Reshaping a minibinder against a Methylobacterium tail terminator

The target, a tail terminator from Methylobacterium (possibly one domain of it): MAKQHVVATVKQVLAGWSPVAGGKPVIVFPNGPEKPPPAPAPYLMVQFPVSNESRTTHSRTYVEEGAVRVVILAARGNGTDWPLERGEEIAKLFRSRKVNGVEFLTPTSPLMNDDNDDGNYFRTSVIVPYTYHFDDPE

The starting binder, a helical protein of 89 residues: SSAERKVRQVVREYRRGAGNLSPEEERALERAEREALEVMRSGLSPAEKFFEQLRRAGENPIARQLAFMVMAAAGLNSEEVREYLRRRQ

Here is the predicted structure of the unmutated complex.
Amino acid sequence: MAKQHVVATVKQVLAGWSPVAGGKPVIVFPNGPEKPPPAPAPYLMVQFPVSNESRTTHSRTYVEEGAVRVVILAARGNGTDWPLERGEEIAKLFRSRKVNGVEFLTPTSPLMNDDNDDGNYFRTSVIVPYTYHFDDPE
Amino acid sequence: SSAERKVRQVVREYRRGAGNLSPEEERALERAEREALEVMRSGLSPAEKFFEQLRRAGENPIARQLAFMVMAAAGLNSEEVREYLRRRQ
């Protein structure tokens, strides 16, 4: 599981996101207060699917490496322009940023996700790799 | 295979997201993709594939990033990886 600091940092980055078109959709985080809106309202789901913590040396210095998955869910039948364009905005928002000690690396362009079994939504996602160096284990 | 398709998809979208890669970065990405595809062809479990990718990547930043991005795109979560790490200790 990603460290809480990483989750909070991603929250901060996305709080600064101003979509070019449409209103800002609900953004659902793990165990957060926001819930998915009634279908087919568009929304974002943020996931932390993989992280790995290791010691950098014999010191008390550690690194967390991982990837954030930002899923964009949009109504089926309305084309792909909105979710793909919003995904490019999200990728740009994270690209080469260092925030609160979390270094966001090169994100992907939006990926089509054909594993989605939610019949109400078209899904695409942006994958953002990151590193977070810290002292002392949590 | 499905795993190989995911690697190719991730590399394609990484390249598009990165824009203009230097020749050195492009060579590193091509090597990372080749290694990842070899790992995906193995009979290893998904968690084992992730760690084999990391092992082959060593300190190569692009190859390490690819391992995390492929795992994330495939839908595995950190609990499955963490459980694998516990068993190996």
């Amino acid at each position: 599981m990603a460290k809480q600091h990483v989750v909070a940092t991603v929250k901060q980055v996305l709080a600064g996101w101003s979509p070019v078109a449409g209103g800002k959709p609900v953004i659902v985080f793990p165990n957060g207060p926001e819930k998915p809106p009634p279908a087919p309202a568009p929304y974002l789901m943020v996931q932390f699917p993989v992280s790995n913590e290791s010691r950098t040396t014999h010191s008390r210095t550690y690194v967390e490496e991982g990837a954030v998955r930002v899923v964009i869910l949009a109504a089926r039948g309305n084309g792909t322009d909105w979710p793909l364009e919003r995904g490019e905005e999200i990728a740009k928002l994270f690209r080469s940023r260092k925030v609160n000690g979390v270094e966001f690396l090169t994100p992907t362009s939006p990926l089509m996700n054909d594993d989605n079994d939610d019949g109400n939504y078209f899904r695409t996602s942006v994958i953002v790799p990151y590193t977070y160096h810290f002292d002392d284990p949590e | 295979s499905s795993a190989e398709r995911k690697v190719r998809q991730v590399v394609r979208e990484y390249r598009r997201g990165a824009g203009n890669l230097s020749p050195e970065e492009e060579r590193a990405l091509e090597r990372a993709e080749r290694e990842a595809l070899e790992v995906m062809r193995s009979g290893l479990s998904p968690a084992e594939k992730f760690f084999e990718q990391l092992r082959r990547a060593g300190e190569n930043p692009i190859a390490r990033q690819l391992a995390f991005m492929v795992m994330a795109a495939a839908g595995l979560n950190s609990e499955e990886v963490r459980e694998y790490l516990r068993r190996r200790q």

The site spans target strands carrying Val50, Glu65, Ile127 and Pro129, a loop stretch around Ser109, a nearby helix and the N-terminus. The binder lays helix 4 across the strands, helix 1 along the loop and helix 5 near the target's Met1. Every structure and binding verdict here comes from computation, with no experimental measurement behind it. The starting binder is the first running best.

Is predicted binding better after S78N, or not? Not better; about the same. In binder helix 5, Ser78 shares a backbone hydrogen bond with the target's Pro49. Asn78 instead bonds to the backbone of target Phe48 and Val50 and rests against Met1 and Val50. The extra contacts bring no clear gain, and the running best stays.

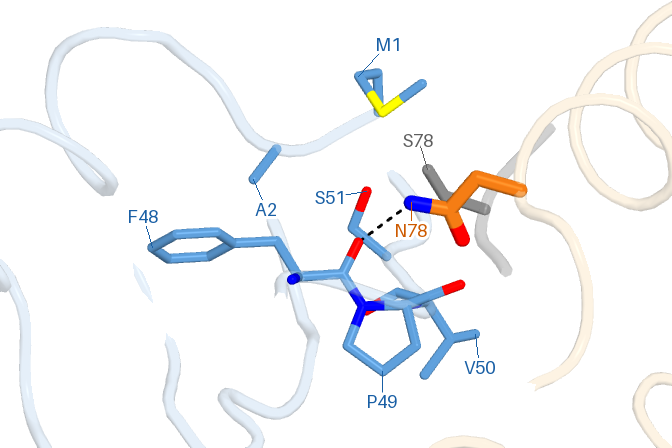
S78N near target Met1, Phe48, Pro49 and Val50, with the old side chain gray, the new one orange and the target's residues blue. Dashes in these pictures mark polar contacts in a single prediction; only those that persist from model to model count as bonds in the text.

M69F with V81E: keep or toss? Toss; predicted binding is far worse. Met69 in binder helix 4 sits on the target's Ile127 and Pro129, while Val81 in helix 5 only grazes target Val50. The variant cannot be placed with confidence. A rigid ring may fit poorly, or a charge may be unwelcome beside valine.

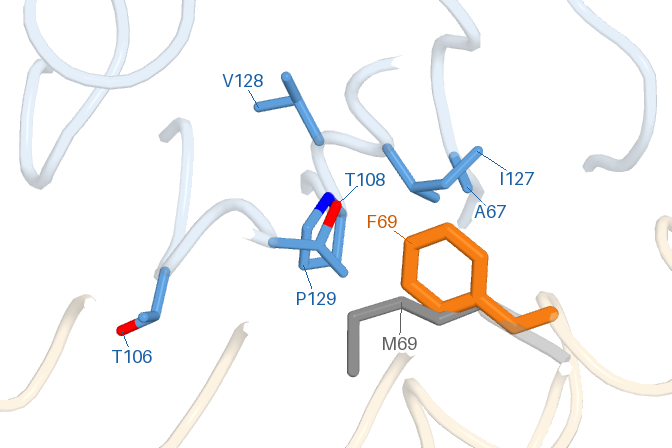
M69F overlaid on the earlier pose, near target Thr108, Ile127 and Pro129.

Which way do R64M and M71L shift predicted affinity? Downward, steeply, leaving no reliable pose. In binder helix 4, Arg64 forms a salt bridge with the target's Glu65, and Met71 touches target Val50. Methionine cannot pair with a charge, a plausible cause, though Leu71 may contribute.

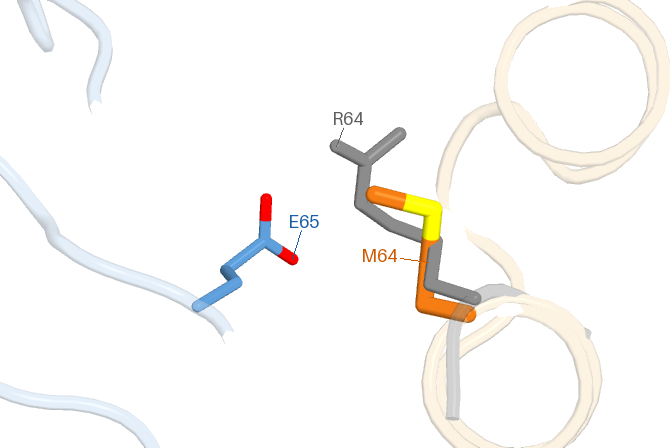
R64M overlaid on the earlier pose, beside target Glu65.

Do Y14R and R64Q compromise binding? Yes, severely, by the prediction. Binder Tyr14, in helix 1, lies against the target's Thr106, and binder Arg64 pairs with target Glu65. The changes remove both the ring and the salt bridge's positive partner, and no dependable pose emerges. Either loss could be responsible.

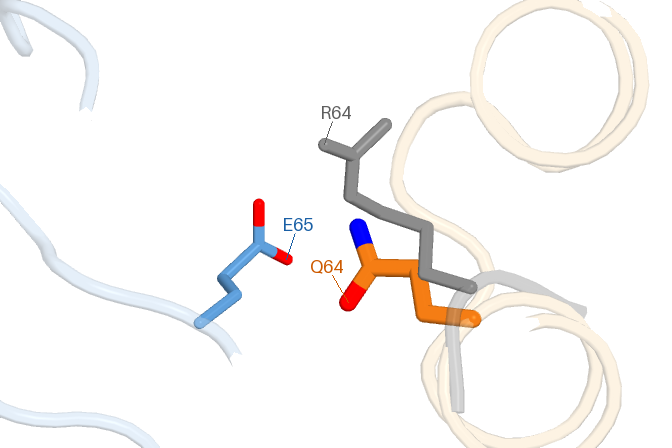
R64Q overlaid on the earlier pose, next to target Glu65.

Is modelled binding better after A73L and R82W? No, it is far worse. In binder helix 4, Ala73 hardly reaches the target, whereas Leu73 meets its Leu111, Asn113 and Ile127. In helix 5, Arg82 packs against target Met1 and hydrogen-bonds to its backbone, while Trp82 merely brushes it. That loss, or crowding by leucine, may outweigh the new packing.

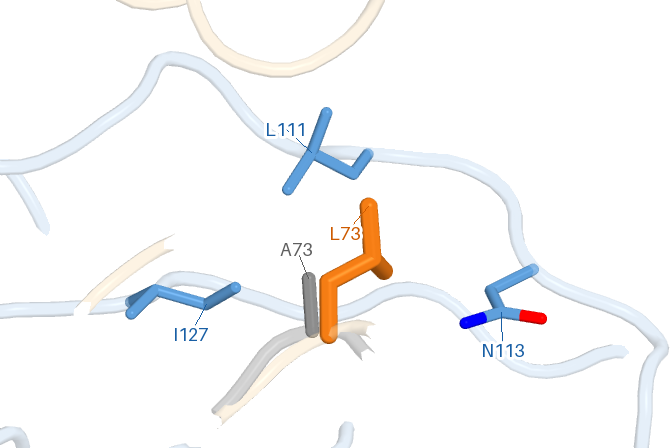
A73L among target Leu111, Asn113 and Ile127.

Keep or toss K6L with M69I? Keep; predicted binding improves, making this the running best. Binder Lys6, in helix 1, skims the target's Asp115, and Leu6 has no lasting contact. Binder Ile69 retains methionine's contacts with target Ile127 and Pro129 and adds Thr108, so its compact, branched shape seems the likelier source of the gain, though it isn't tested alone. Elsewhere, binder Phe50 and Phe51 gain target Asn52 and binder Ala72 hydrogen-bonds to target Arg69, while binder Met71 leaves target Val50.

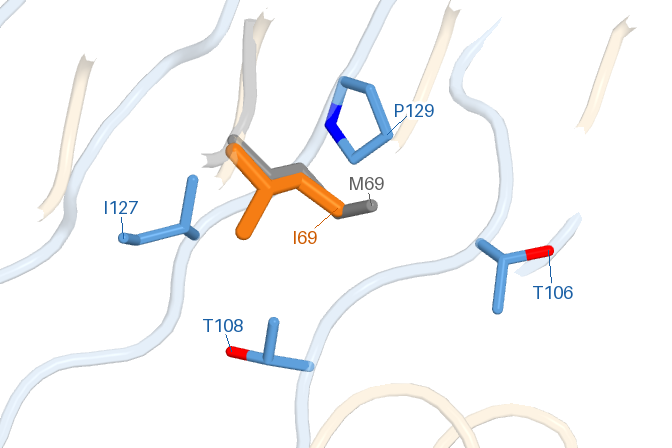
M69I near target Thr108, Ile127 and Pro129.

In which direction does G17M move affinity? Upward, the model predicts, and it joins the running best. Gly17 in binder helix 1 offers only backbone hydrogen bonds, to the target's Arg95 and Ser109. Met17 keeps the one to Arg95 and settles against Ala91, Arg95 and Pro107. A flexible, nonpolar side chain apparently fills space between the target's helix and loop, a gain that survives binder Glu13 and Arg16 losing some grip on that loop.

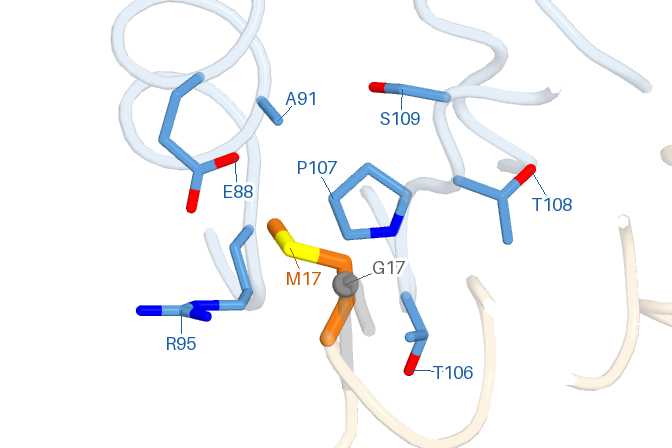
G17M beside target Ala91, Arg95, Pro107 and Ser109.

Do A18S and I69E compromise predicted binding? Yes, badly, and the pose becomes uncertain. Binder Ala18, in helix 1, scarcely touches the target's Thr106, but binder Ile69 covers target Thr108, Ile127 and Pro129. Burying a negative charge on that largely nonpolar patch is probably the greater problem.

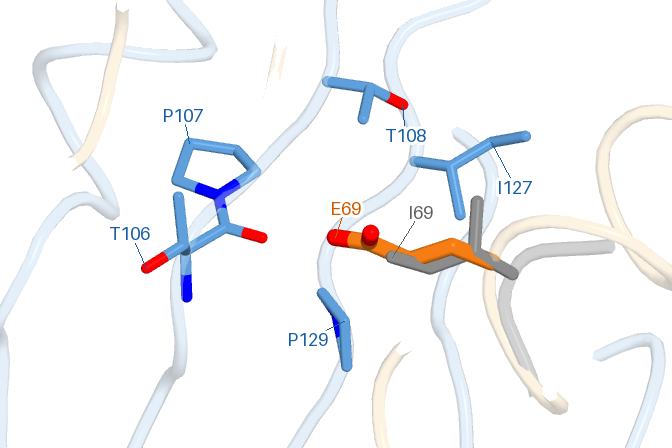
I69E with target Thr108, Ile127 and Pro129.

Is binding expected to be better after Q9E? Not better; essentially unchanged, so the running best stands. Gln9 in binder helix 1 now only grazes the target's Pro110 and Leu111. Glu9 leans more firmly on Leu111, but its charge gains no partner, which may explain the lack of benefit.

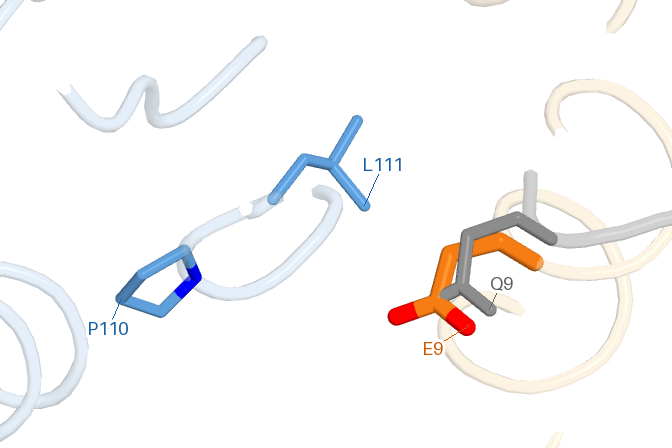
Q9E next to target Pro110 and Leu111.

E13A with S78N: keep or toss? Keep; computed binding improves, and both enter the running best. In binder helix 1, Glu13 touches the target's Thr108 and Ser109. Ala13 adds Leu111 and restores a backbone hydrogen bond with Ser109, perhaps because its small size lets the helix nestle closer. Binder Arg5 also gains a salt bridge to target Asp114, Gln9 a bond to target Met112, and Arg16 contact with target Ser109.

Binder Asn78 keeps serine's bond to target Pro49, adds bonds to Met1, Phe48 and Ser51, and packs against Met1 and Val50. S78N alone was neutral on the starting binder, which points toward Ala13, but the two may cooperate here.

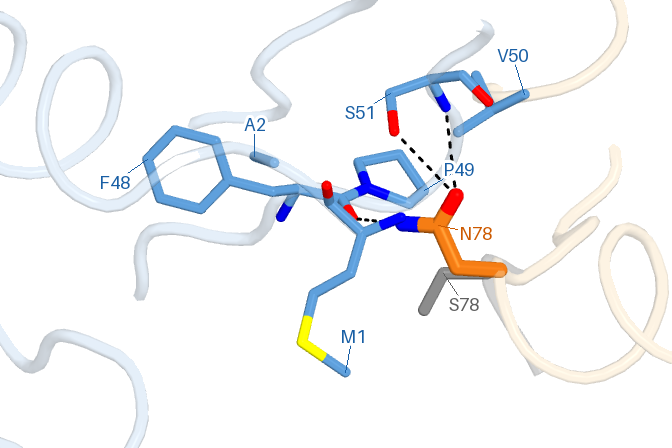
S78N among target Met1, Phe48, Pro49, Val50 and Ser51.

Where do A13E and I69M, both returns to starting residues, send affinity? It is predicted to fall sharply. Binder Met69 keeps the target's Ile127 and Pro129 but gives up Thr108. Binder Glu13 retains all of alanine's loop contacts, and binder Ala73 gains target Ile127. The contacts hardly explain so large a drop.

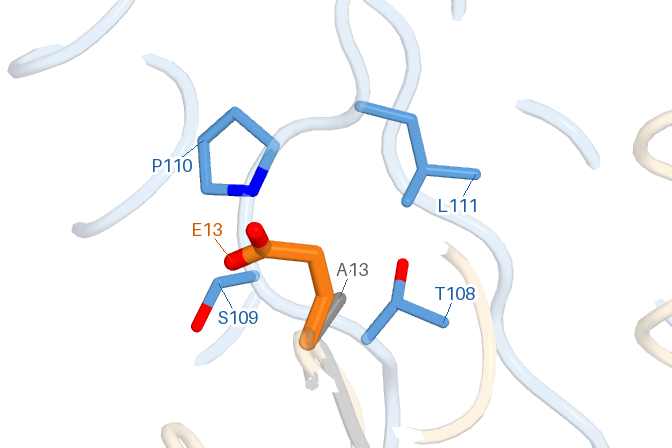
A13E against target Thr108, Ser109 and Leu111.

Do M17D and R64E compromise binding? Yes, heavily in the model, which finds no trustworthy pose. Binder Met17 by now touches the target's Ala91, Lys92, Arg95 and Pro107 through Ser109, packing that a short, charged aspartate is unlikely to reproduce. Binder Glu64 would face target Glu65, presumably turning attraction into repulsion.

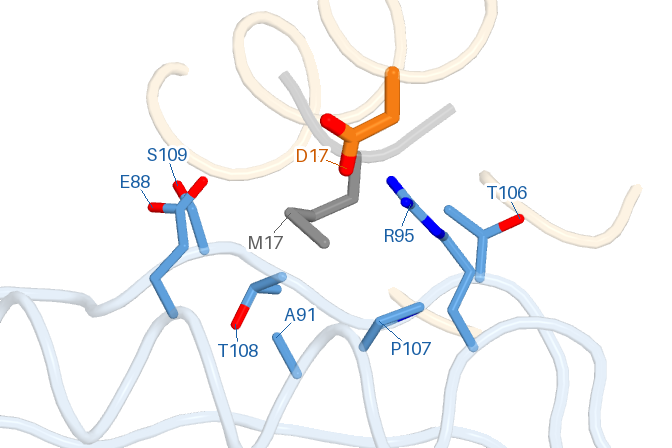
M17D overlaid on the earlier pose, near target Ala91, Arg95 and Pro107.

Is predicted binding better after R64I and F68R? No, far worse. In binder helix 4, Phe68 spreads over the target's Val50, Ser51, Asn52, Glu65 and Gly66. Arg68 keeps only Glu65 and Gly66, though it takes over the salt bridge to Glu65, which binder Ile64 just skims. Binder Phe50 also loses target Asn52. Relocating the charge seems not to repay the lost aromatic packing.

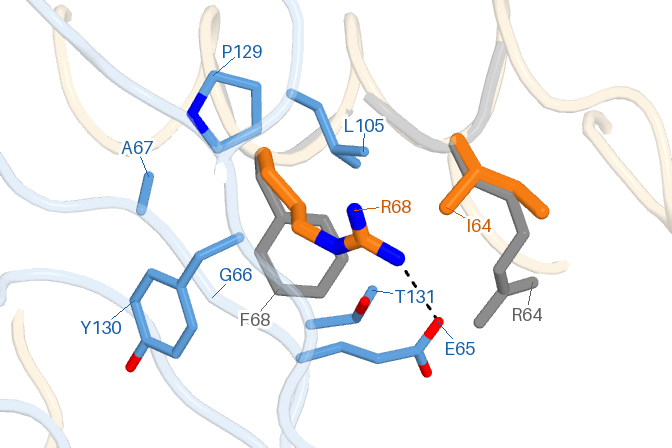
F68R and R64I near target Glu65, Gly66 and Pro129.

F50L: keep or toss? Either, as predicted binding is about the same; the running best retains phenylalanine. Phe50 in binder helix 3 rests on the target's Val50 and Asn52, while Leu50 only brushes Val50. This contact appears to contribute little.

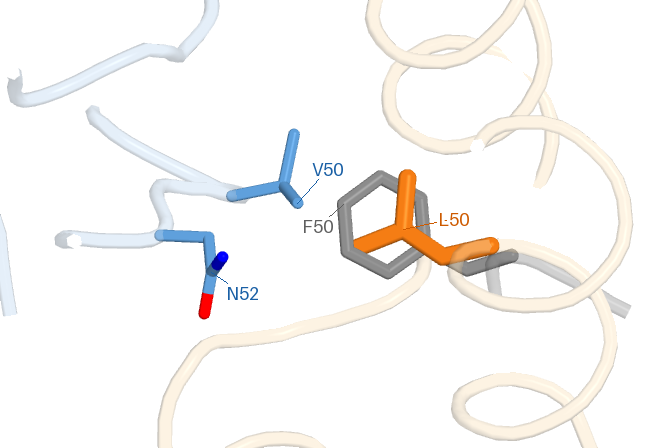
F50L beside target Val50 and Asn52.

Which way do A13L and F68L push affinity? Downward; it is expected to drop. Binder Leu68 holds the target's Glu65 and Gly66 and gains Pro129, but uncovers Val50 through Asn52. Binder Leu13 keeps target Ser109 and Leu111 but loses Thr108. Although binder Met17 gains target Thr106, the contacts that Arg5, Gln9 and Arg16 gained alongside Ala13 disappear. Both lost coverage and a looser helix 1 could matter.

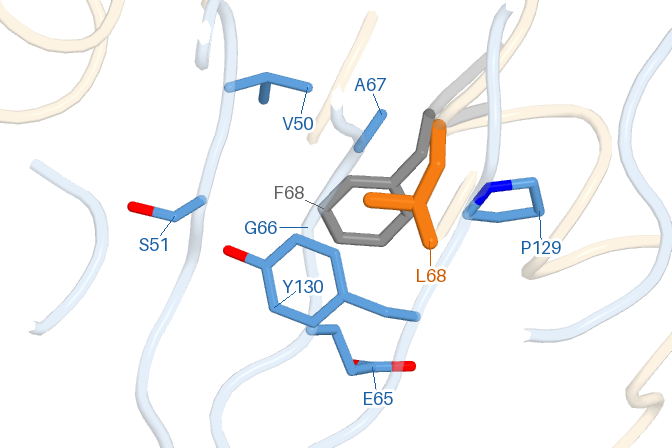
F68L near target Val50, Ser51, Glu65, Gly66 and Pro129.

Do A18G and I69K compromise modelled binding? Yes, greatly. Binder Gly18 lacks alanine's light touch on the target's Thr106, and binder Lys69 abandons target Thr108, Ile127 and Pro129. The pose shifts, breaking helix 1's links to target Ser109, Met112 and Asp114. The nonpolar patch probably rejects lysine's charge, though glycine may also weaken the helix.

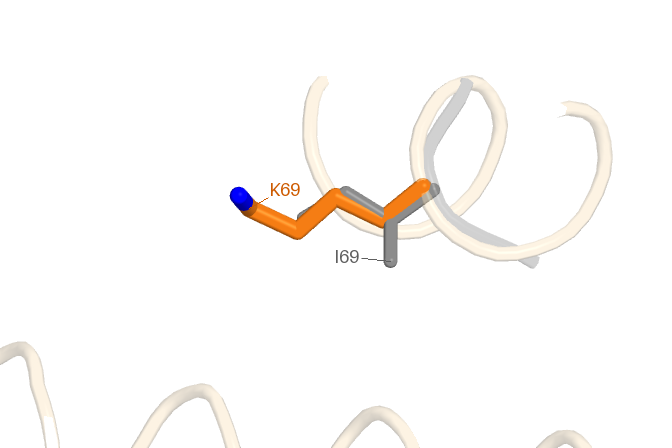
I69K with the old binder laid onto the new pose, where no target residue is close enough to draw.

The best design overall carries K6L, E13A, G17M, M69I and S78N. Its modelled interface is confident, and its predicted binding is far better than the starting binder's.

Its sequence is: SSAERLVRQVVRAYRRMAGNLSPEEERALERAEREALEVMRSGLSPAEKFFEQLRRAGENPIARQLAFIVMAAAGLNNEEVREYLRRRQ

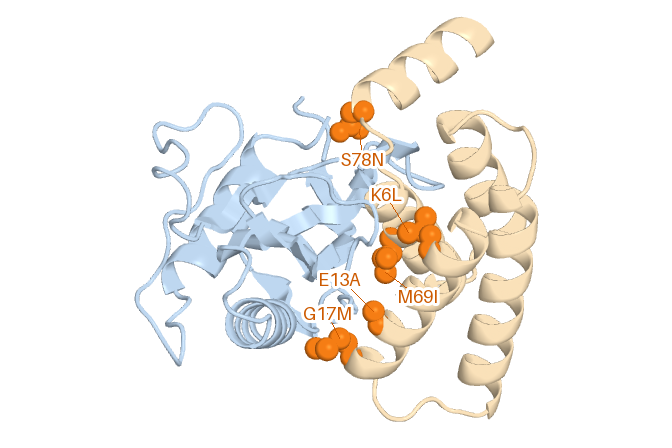
The final complex, with the target pale blue, the binder pale orange and side chains that differ from the start as orange spheres.

What does this target want? On binder helix 4, the predictions favor isoleucine at 69 over the target's Thr108, Ile127 and Pro129, a broad aromatic ring at 68 across its strands, and arginine at 64 opposite its Glu65. On helix 1, they favor nonpolar methionine at 17 against target Ala91, Arg95 and Pro107, and small alanine at 13 beside target Ser109. Asparagine at binder position 78 adds hydrogen bonds of uncertain value, while positions 9 and 50 tolerate the conservative changes tried.

The predictions disfavor a charge or a bulky ring at binder position 69, larger residues at 13, aspartate at 17, and giving up Arg64 or Phe68. Those warnings all rest on paired changes, so each is an inference about which partner did the harm.